How can a small protein cover an oily surface that is ringed with charges? The target here, a bacterial four-helix bundle protein, presents aromatic and leucine side chains bordered by arginines, lysines and acidic residues. A binder has to fit the nonpolar shape while leaving those charges either paired or exposed to water.

Target sequence: MTVQHKDLAAGRWRSFSLAQQLGNVGGEVSRALRWRGRDRDLSDKAVFRALELLDLSIRDPRWNRRLKELTRARESLCDAWLGGKEYGTRLEDLDRYFFAFALLARKL

The starting design is a 68-residue minibinder that meets the site with two helices: SELEEALEALMDRMLDEHEAKLAAVDASGDDEDDEERRRRERRAFLRAFERDLIAEIRAIMRYFRRRQ

A model of the two together, with the target as the first chain:
């Protein structure tokens, strides 16, 4: 993706509410679960996209009050992907967490 | 709209509560023996957050649907 495309994507991302942003992260987590055990490369790519989206939310200044929640979610996602030894949460737990925001976003 | 305001307020309240619970877990116990307990508690709070937020969204939606 070119720098200009990344800038446009970041601008579009910032037009989304927090629920919309976290719902989109959840979409990638759900895709990672769908491919787990079937296609490791597709599953890993989905996790990387989820982390990239979450980093965009962390850099969104509107959510400065939520930085502890967002950074913890990012740490939990990384840990779950790498074996879950630090937090004990699984990718399935995070999928459910993000789904609640997807549901919220659909009602807005 | 009134619905959007209710849903936003719900999200803010639930996130405030969740952050406070996790902060308390992170501050609980000061040694390595407590780490497994902290992991269990974080997982339990995450499951409760998901369950409770979905239930509250449904309750708000039911309230507004009845008014139509």
């Amino acid at each position: 993706m070119t720098v200009q495309h990344k800038d446009l994507a970041a601008g579009r991302w910032r037009s989304f509410s927090l629920a919309q942003q976290l719902g989109n992260v959840g979409g990638e987590v759900s895709r990672a679960l769908r491919w787990r055990g079937r296609d490791r490369d597709l599953s890993d790519k989905a996790v990387f996209r989820a982390l990239e989206l979450l980093d965009l939310s962390i850099r969104d200044p509107r959510w400065n009050r939520r930085l502890k929640e967002l950074t913890r979610a990012r740490e939990s996602l990384c840990d779950a992907w790498l074996g879950g030894k630090e937090y004990g949460t699984r990718l399935e737990d995070l999928d459910r967490y993000f789904f609640a925001f997807a549901l919220l976003a659909r009602k807005l | 709209s009134e619905l959007e305001e209710a849903l936003e307020a719900l999200m803010d309240r639930m996130l405030d509560e969740h952050e406070a619970k996790l902060a308390a877990v992170d501050a609980s116990g000061d040694d390595e023996d407590d780490e497994e307990r902290r992991r269990r508690e974080r997982r339990a709070f995450l499951r409760a957050f998901e369950r409770d937020l979905i239930a509250e969204i449904r309750a708000i939606m039911r309230y507004f649907r009845r008014r139509q």

All structures and binding effects are computed rather than measured, and they may be mistaken. Each variant is made from, and compared with, the incumbent, meaning the best design so far.

## Variant 1

Binder Leu7 rests against target Leu104, Lys107 and Leu108. Binder Glu19 pairs with target Arg66 beside Glu69, and binder Glu50 touches target Arg96. Are L7A, E19R and E50D together a good idea for binding?

Result: A bad idea; predicted binding drops sharply. With no reliable model of the complex, the cause is uncertain. Alanine may leave a gap, and arginine may repel target Arg66.

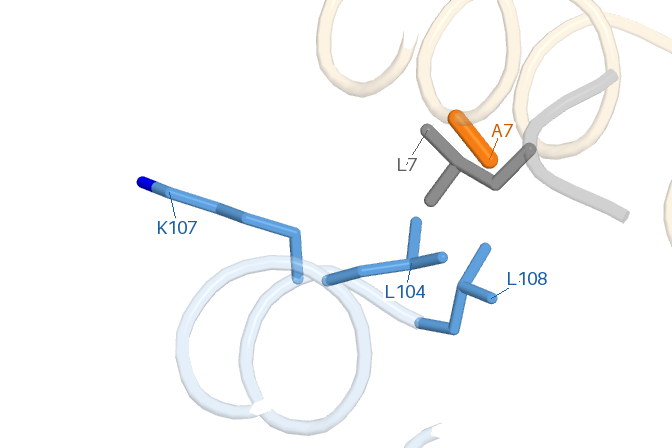
L7A, with the old side chain in gray, the new one in orange and target Leu104, Lys107 and Leu108 in blue. The close-ups each come from a single predicted structure, whose polar contacts are dashed; a bond that most other predictions lack is treated as absent in the text.

## Variant 2

Binder Glu4, in the first helix, touches target Leu108, while Ile57, in the second, meets target Leu103 and Leu104. Is combining E4M and I57L likely to harm binding?

Result: Yes, it is predicted to be very harmful, and the binder cannot be placed with confidence. Leucine branches differently from isoleucine and might fit less well, but either substitution could be responsible.

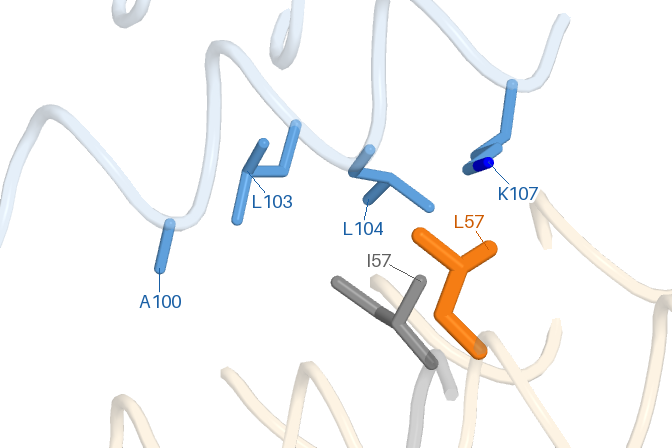
I57L beside target Ala100, Leu103, Leu104 and Lys107.

## Variant 3

Binder Met11 nestles against target Ala19, Phe101 and Leu104. Imagine a version that differs from the incumbent only by M11W. How would its affinity compare?

Result: Predicted affinity is far lower. No convincing complex emerges, perhaps because a rigid indole ring cannot fit where flexible methionine does.

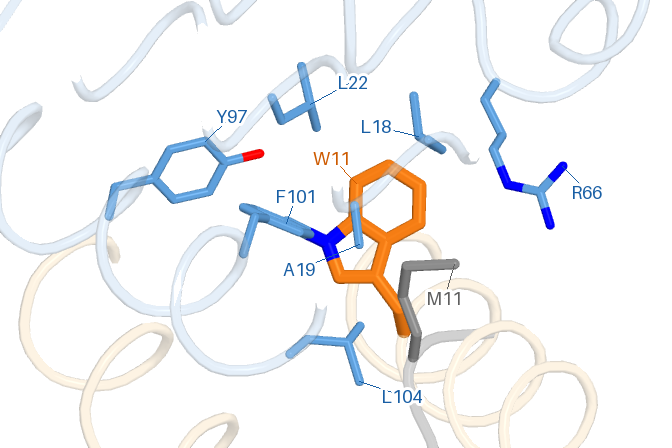
M11W among target residues including Ala19, Phe101 and Leu104.

## Variant 4

Glu50, in the binder's second helix, lies against target Arg96. What does E50W do to affinity?

Result: It greatly reduces predicted affinity. The new contacts are uncertain, but tryptophan may be too bulky to let this helix settle against the target.

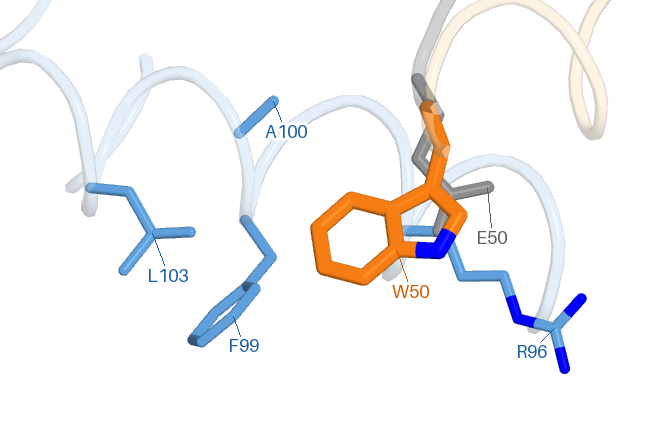
E50W near target Arg96, Phe99, Ala100 and Leu103.

## Variant 5

Binder Leu7 contacts target Leu104, Lys107 and Leu108, and binder Leu15 contacts target Arg66, Glu69 and Phe101. Binder Asp16 forms a salt bridge with that arginine. Are L7V, L15E and D16Q a good or bad idea?

Result: A bad one, with much weaker predicted binding and no dependable structure. Shorter reach at position 7, an acid beside target Glu69 and a lost charge pair could all contribute.

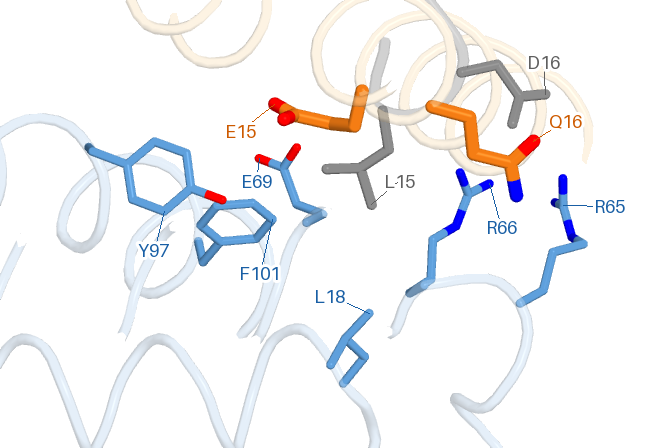
L15E and D16Q, overlaid on the incumbent's pose, near target Arg66, Glu69 and Phe101.

## Variant 6

Binder Asp16 pairs with target Arg66, binder Arg42 grazes target Glu86 and Tyr87, and binder Leu46 sits against target Thr89, Asp93 and Tyr97. Are D16T, R42I and L46N likely to be harmful?

Result: Yes, severely so in the prediction, which leaves the binding arrangement unresolved. Polar asparagine may cover the tyrosine ring poorly, and threonine cannot keep the salt bridge, though the effects are not separated.

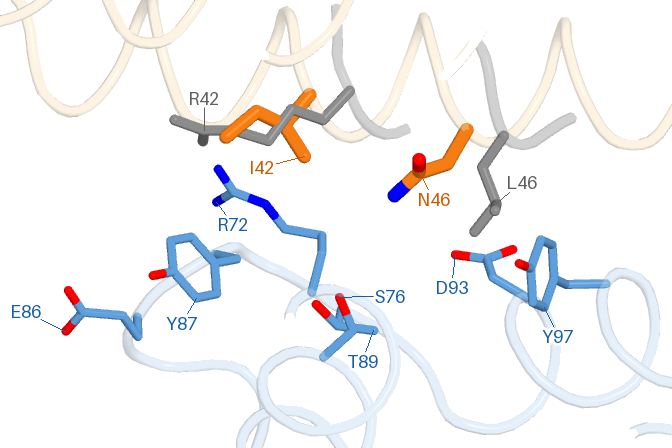
L46N and R42I near target Glu86, Tyr87, Thr89, Asp93 and Tyr97.

## Variant 7

Binder Arg39 lies along target Tyr87 and Gly88. Binder Arg43 hydrogen-bonds to the target's Gly88 backbone, touches Arg90 and pairs with Asp93. Binder Ile54 meets target Phe99 and Leu103. How would a version with R39L, R43L and I54F compare?

Result: Its modelled affinity is much lower, and its placement is unclear. Leucine cannot replace arginine's polar bonds, which may outweigh any added hydrophobicity; phenylalanine might also crowd its neighbors.

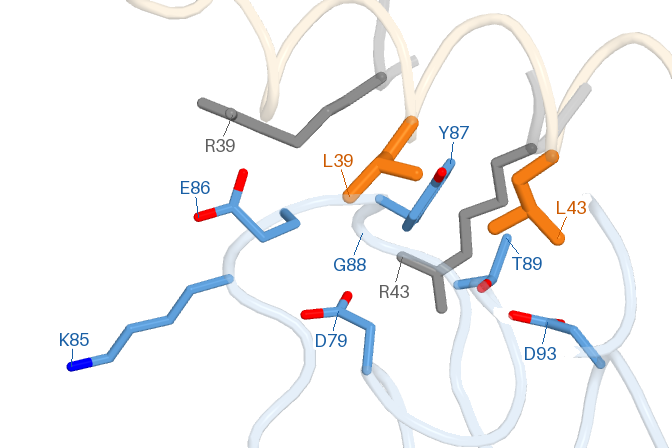
R39L and R43L, overlaid on the incumbent's pose, near target Tyr87, Gly88 and Asp93.

## Variant 8

Binder Phe49 meets two target rings, Tyr97 and Phe101. What does F49M do to affinity?

Result: It cuts predicted affinity steeply, leaving no trustworthy complex. Methionine is also nonpolar, so this spot probably depends on the broad, rigid face of a ring.

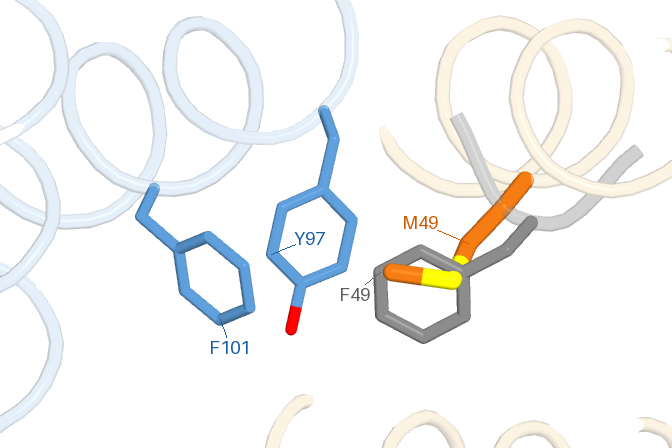
F49M beside target Tyr97 and Phe101.

## Variant 9

Binder Met11, Leu15 and Phe49 all touch target Phe101, and their other target partners include Leu104, Arg66 and Tyr97, respectively. Is it a good idea to combine M11Q, L15F and F49M?

Result: No, computed binding falls far below the incumbent's. The contacts cannot be read reliably. F49M is damaging alone and could account for the loss, so little follows about the other two.

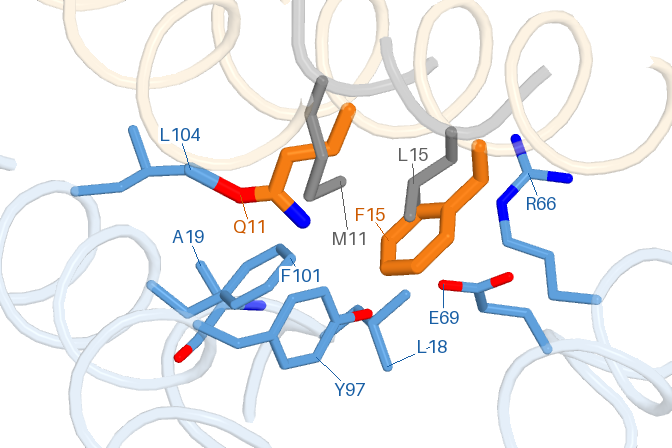
L15F and M11Q near target Ala19, Arg66, Phe101 and Leu104.

## Variant 10

Binder Met11 fits against target Ala19, Phe101 and Leu104, and binder His18 hydrogen-bonds to target Glu69. Are M11Y and H18S likely to hurt binding?

Result: Yes, a large loss is predicted, with no well-defined complex. Like tryptophan, tyrosine may fit position 11 badly, although serine's share is unknown.

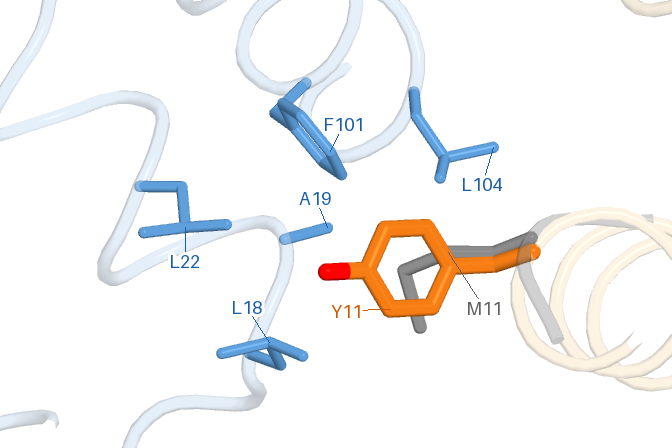
M11Y, overlaid on the incumbent's pose, near target Ala19, Phe101 and Leu104.

## Variant 11

Binder Glu4, Leu7 and Ile57 between them cover target Leu103, Leu104, Lys107 and Leu108. Picture the incumbent with E4V, L7F and I57M. How would affinity compare?

Result: It is expected to be far lower, and no arrangement is convincing. All three new side chains are hydrophobic, which suggests that oiliness alone does not satisfy this patch.

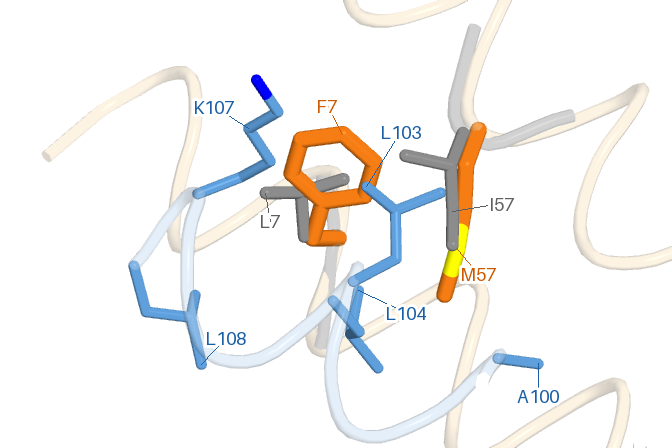
L7F and I57M, overlaid on the incumbent's pose, near target Leu103, Leu104, Lys107 and Leu108.

## Variant 12

The binder's own Arg65, late in its second helix, has no consistent contact with the target. What does R65F do to affinity?

Result: It lowers predicted affinity greatly, and the binder's position becomes uncertain. The contacts do not explain this.

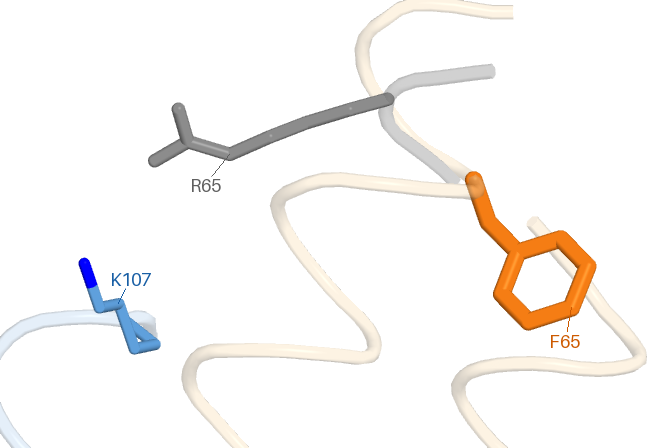
Binder R65F, overlaid on the incumbent's pose, with target Lys107.

## Variant 13

Met61, in the binder's second helix, leans on target Lys107. Is M61D a good or bad idea for binding?

Result: A good idea; predicted affinity rises. Asp61 keeps the contact and adds a salt bridge to the lysine, the likely source of the gain, even though binder His18 loses its hydrogen bond to target Glu69. This variant replaces the starting design as the incumbent.

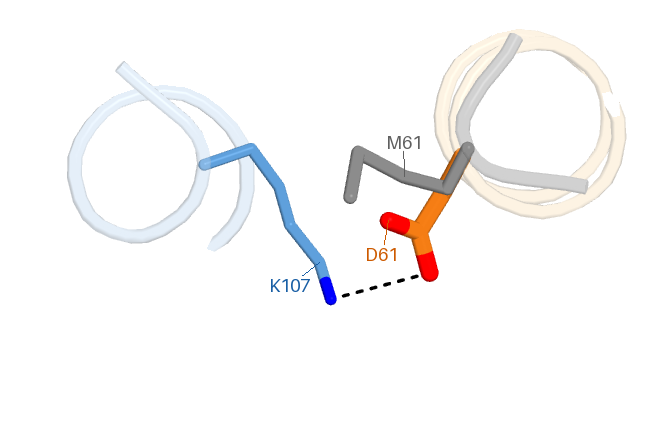
M61D beside target Lys107.

## Variant 14

Binder Leu3 only brushes target Lys107, binder Asp61 pairs with it, and binder Arg38 has no lasting target contact. Are L3E, R38K and D61M likely to be harmful?

Result: No, they are predicted to be strongly beneficial, and all three are carried forward. Glu3 now lies against target Lys107 and takes over the salt bridge. The restored Met61 only skims the target, and Lys38 finds no steady partner. Among other shifts, binder Glu4 reaches the same lysine and the His18 hydrogen bond returns, while binder Arg39 loses one to the backbone of target Lys85. Position 3 may be the better place for an acid, though L3E is not tested alone.

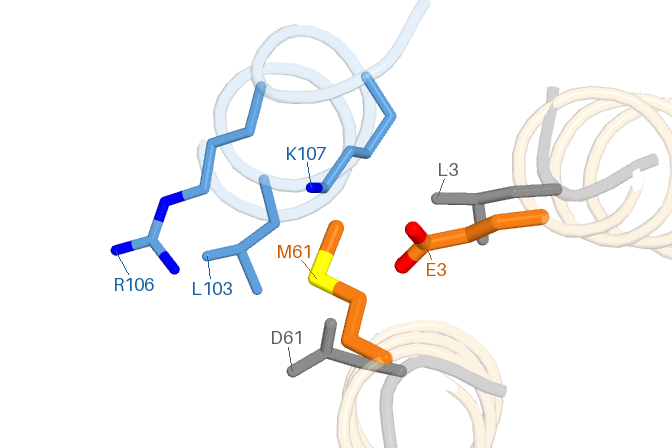
D61M and L3E near target Leu103, Arg106 and Lys107.

## Variant 15

In the incumbent, Glu8 touches target Leu108, and Leu15 touches target Arg66 and Glu69. How would a version with E8L and L15K compare?

Result: Its predicted affinity is much lower, with no reliable structure to inspect. Lysine may repel target Arg66. Variants with either charge at position 15 fare badly, hinting at a nonpolar preference, but both carry other substitutions.

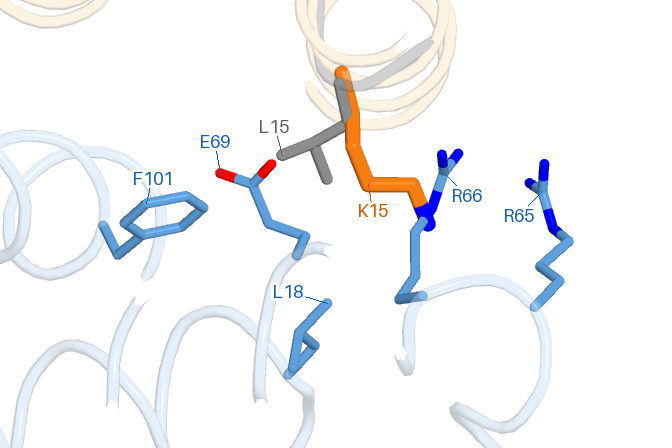
L15K, overlaid on the incumbent's pose, near target Arg65, Arg66, Glu69 and Phe101.

## Variant 16

Binder Leu7 spans target Leu104, Lys107 and Leu108, the last of which binder Glu8 also touches. What do L7T and E8K do to affinity?

Result: They sharply reduce computed affinity, and the complex is poorly defined. Threonine may be too small and polar for the leucine patch, while the added positive charge may be unwelcome near target Lys107.

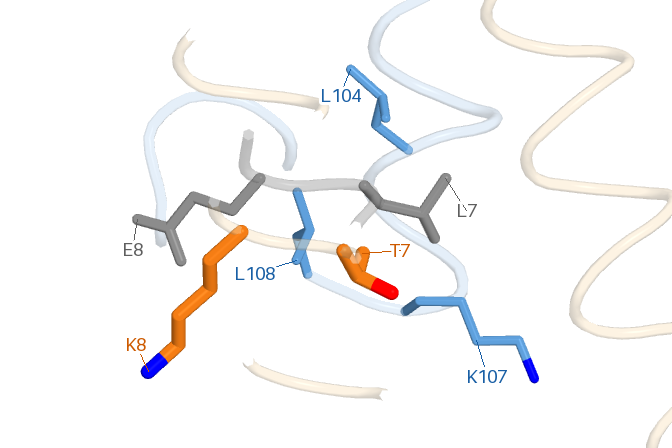
L7T and E8K, overlaid on the incumbent's pose, near target Leu104, Lys107 and Leu108.

## Variant 17

His18, in the binder's first helix, hydrogen-bonds to target Glu69. Is H18E a good idea?

Result: A bad idea; predicted binding drops steeply and no credible complex remains. Variant 13 improves without this hydrogen bond, so repulsion between two glutamates is a likelier cause than the lost bond.

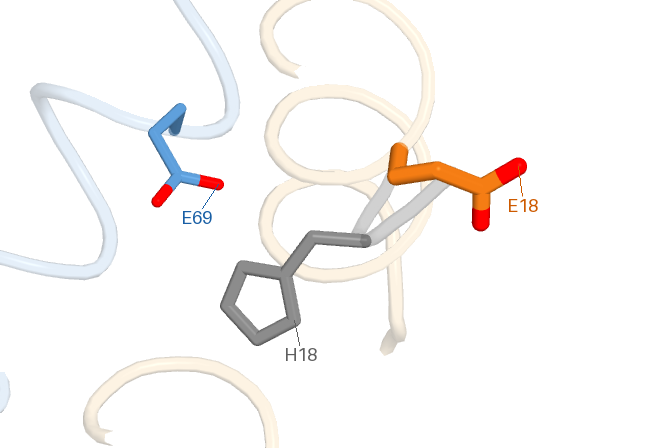
H18E, overlaid on the incumbent's pose, beside target Glu69.

## Variant 18

Binder Glu4 rests against target Lys107 and Leu108. Is E4M likely to harm binding?

Result: Yes, the predicted harm is large. Met4 holds no steady contact with the target, and farther away binder Arg43 slips off target Thr89. Glutamate probably suits this edge because of the nearby positive charge. E4M might therefore also explain variant 2.

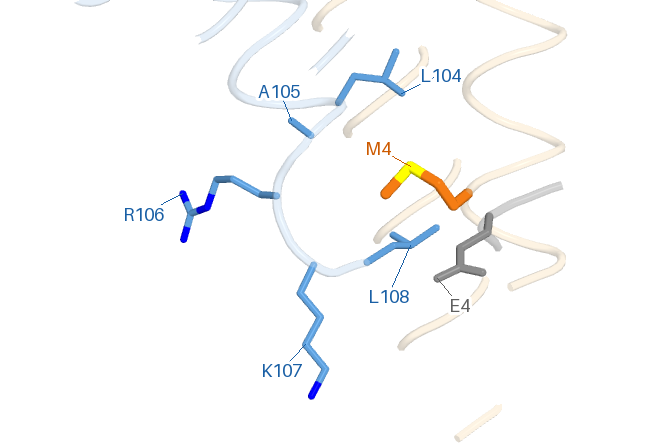
E4M near target Leu104, Lys107 and Leu108.

## Variant 19

Binder Phe45 makes no regular target contact. Binder Glu50 now touches target Arg96 and Tyr97 and forms a salt bridge with the arginine. Imagine the incumbent with F45I and E50A. How would affinity compare?

Result: Predicted affinity is higher, and both substitutions are kept. Ala50 still touches target Arg96 without the salt bridge, and Ile45 stays off the interface. Binder Arg43 gains a salt bridge with target Asp93 while moving against the like-charged Arg90, and binder Leu15 and His18 lose contacts with target Glu69. A small residue at 50 may let the helix seat better, consistent with tryptophan's poor showing, but F45I could contribute too.

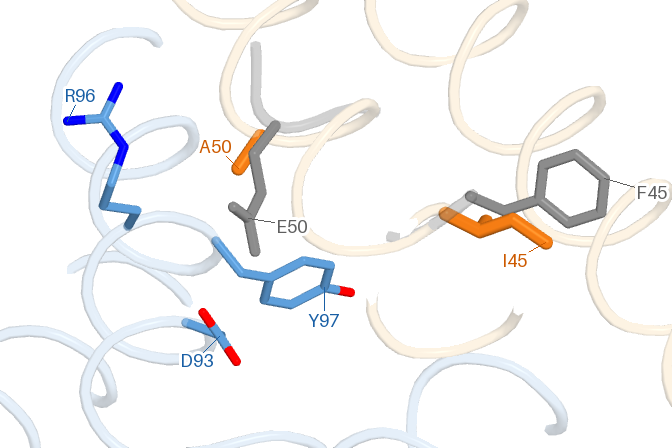
E50A and F45I with target Asp93, Arg96 and Tyr97.

## What this target wants

The best design is variant 19, which differs from the start by L3E, R38K, F45I and E50A. It is predicted to bind far better than the start, with a confidently modelled interface.

Final sequence: SEEEEALEALMDRMLDEHEAKLAAVDASGDDEDDEERKRRERRAILRAFARDLIAEIRAIMRYFRRRQ

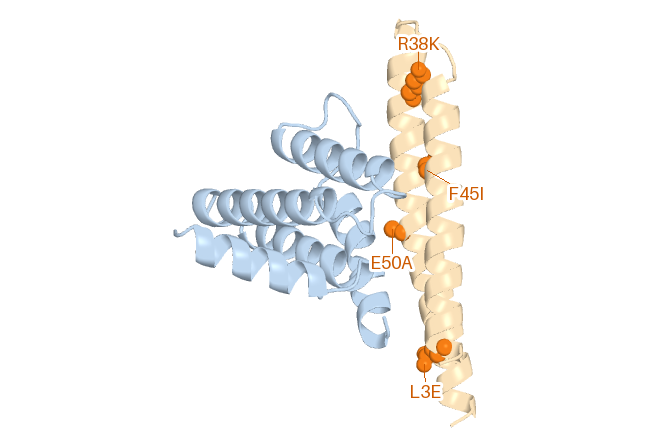
The final complex, with the target in pale blue, the binder in pale orange and the side chains changed by L3E, R38K, F45I and E50A as orange spheres.

The predictions favor a closely fitted nonpolar center. Binder Leu7, Met11 and Leu15 cover target Phe101, Leu104 and Leu108, while binder Leu46, Phe49, Leu53, Ile54 and Ile57 follow the target helix from Tyr97 to Leu104. Single substitutions support flexible methionine at 11 and an aromatic ring at 49; evidence for the rest comes from combined changes or contacts alone. A small side chain appears to suit position 50.

Around that center, they favor complementary charges: binder Glu3 and Glu4 near target Lys107, binder Asp12 and Asp16 facing target Arg65 and Arg66, and binder Arg43 and Arg47 facing target Asp93. Binder Arg39 adds a backbone hydrogen bond to the target loop at Lys85.

The predictions argue against bulky rings at 11 or 50, an acid at 18, replacing Glu4 with methionine and, more tentatively, a charge at 15 or any reshaping of Leu7. They also disfavor phenylalanine at binder position 65, for reasons the contacts do not reveal.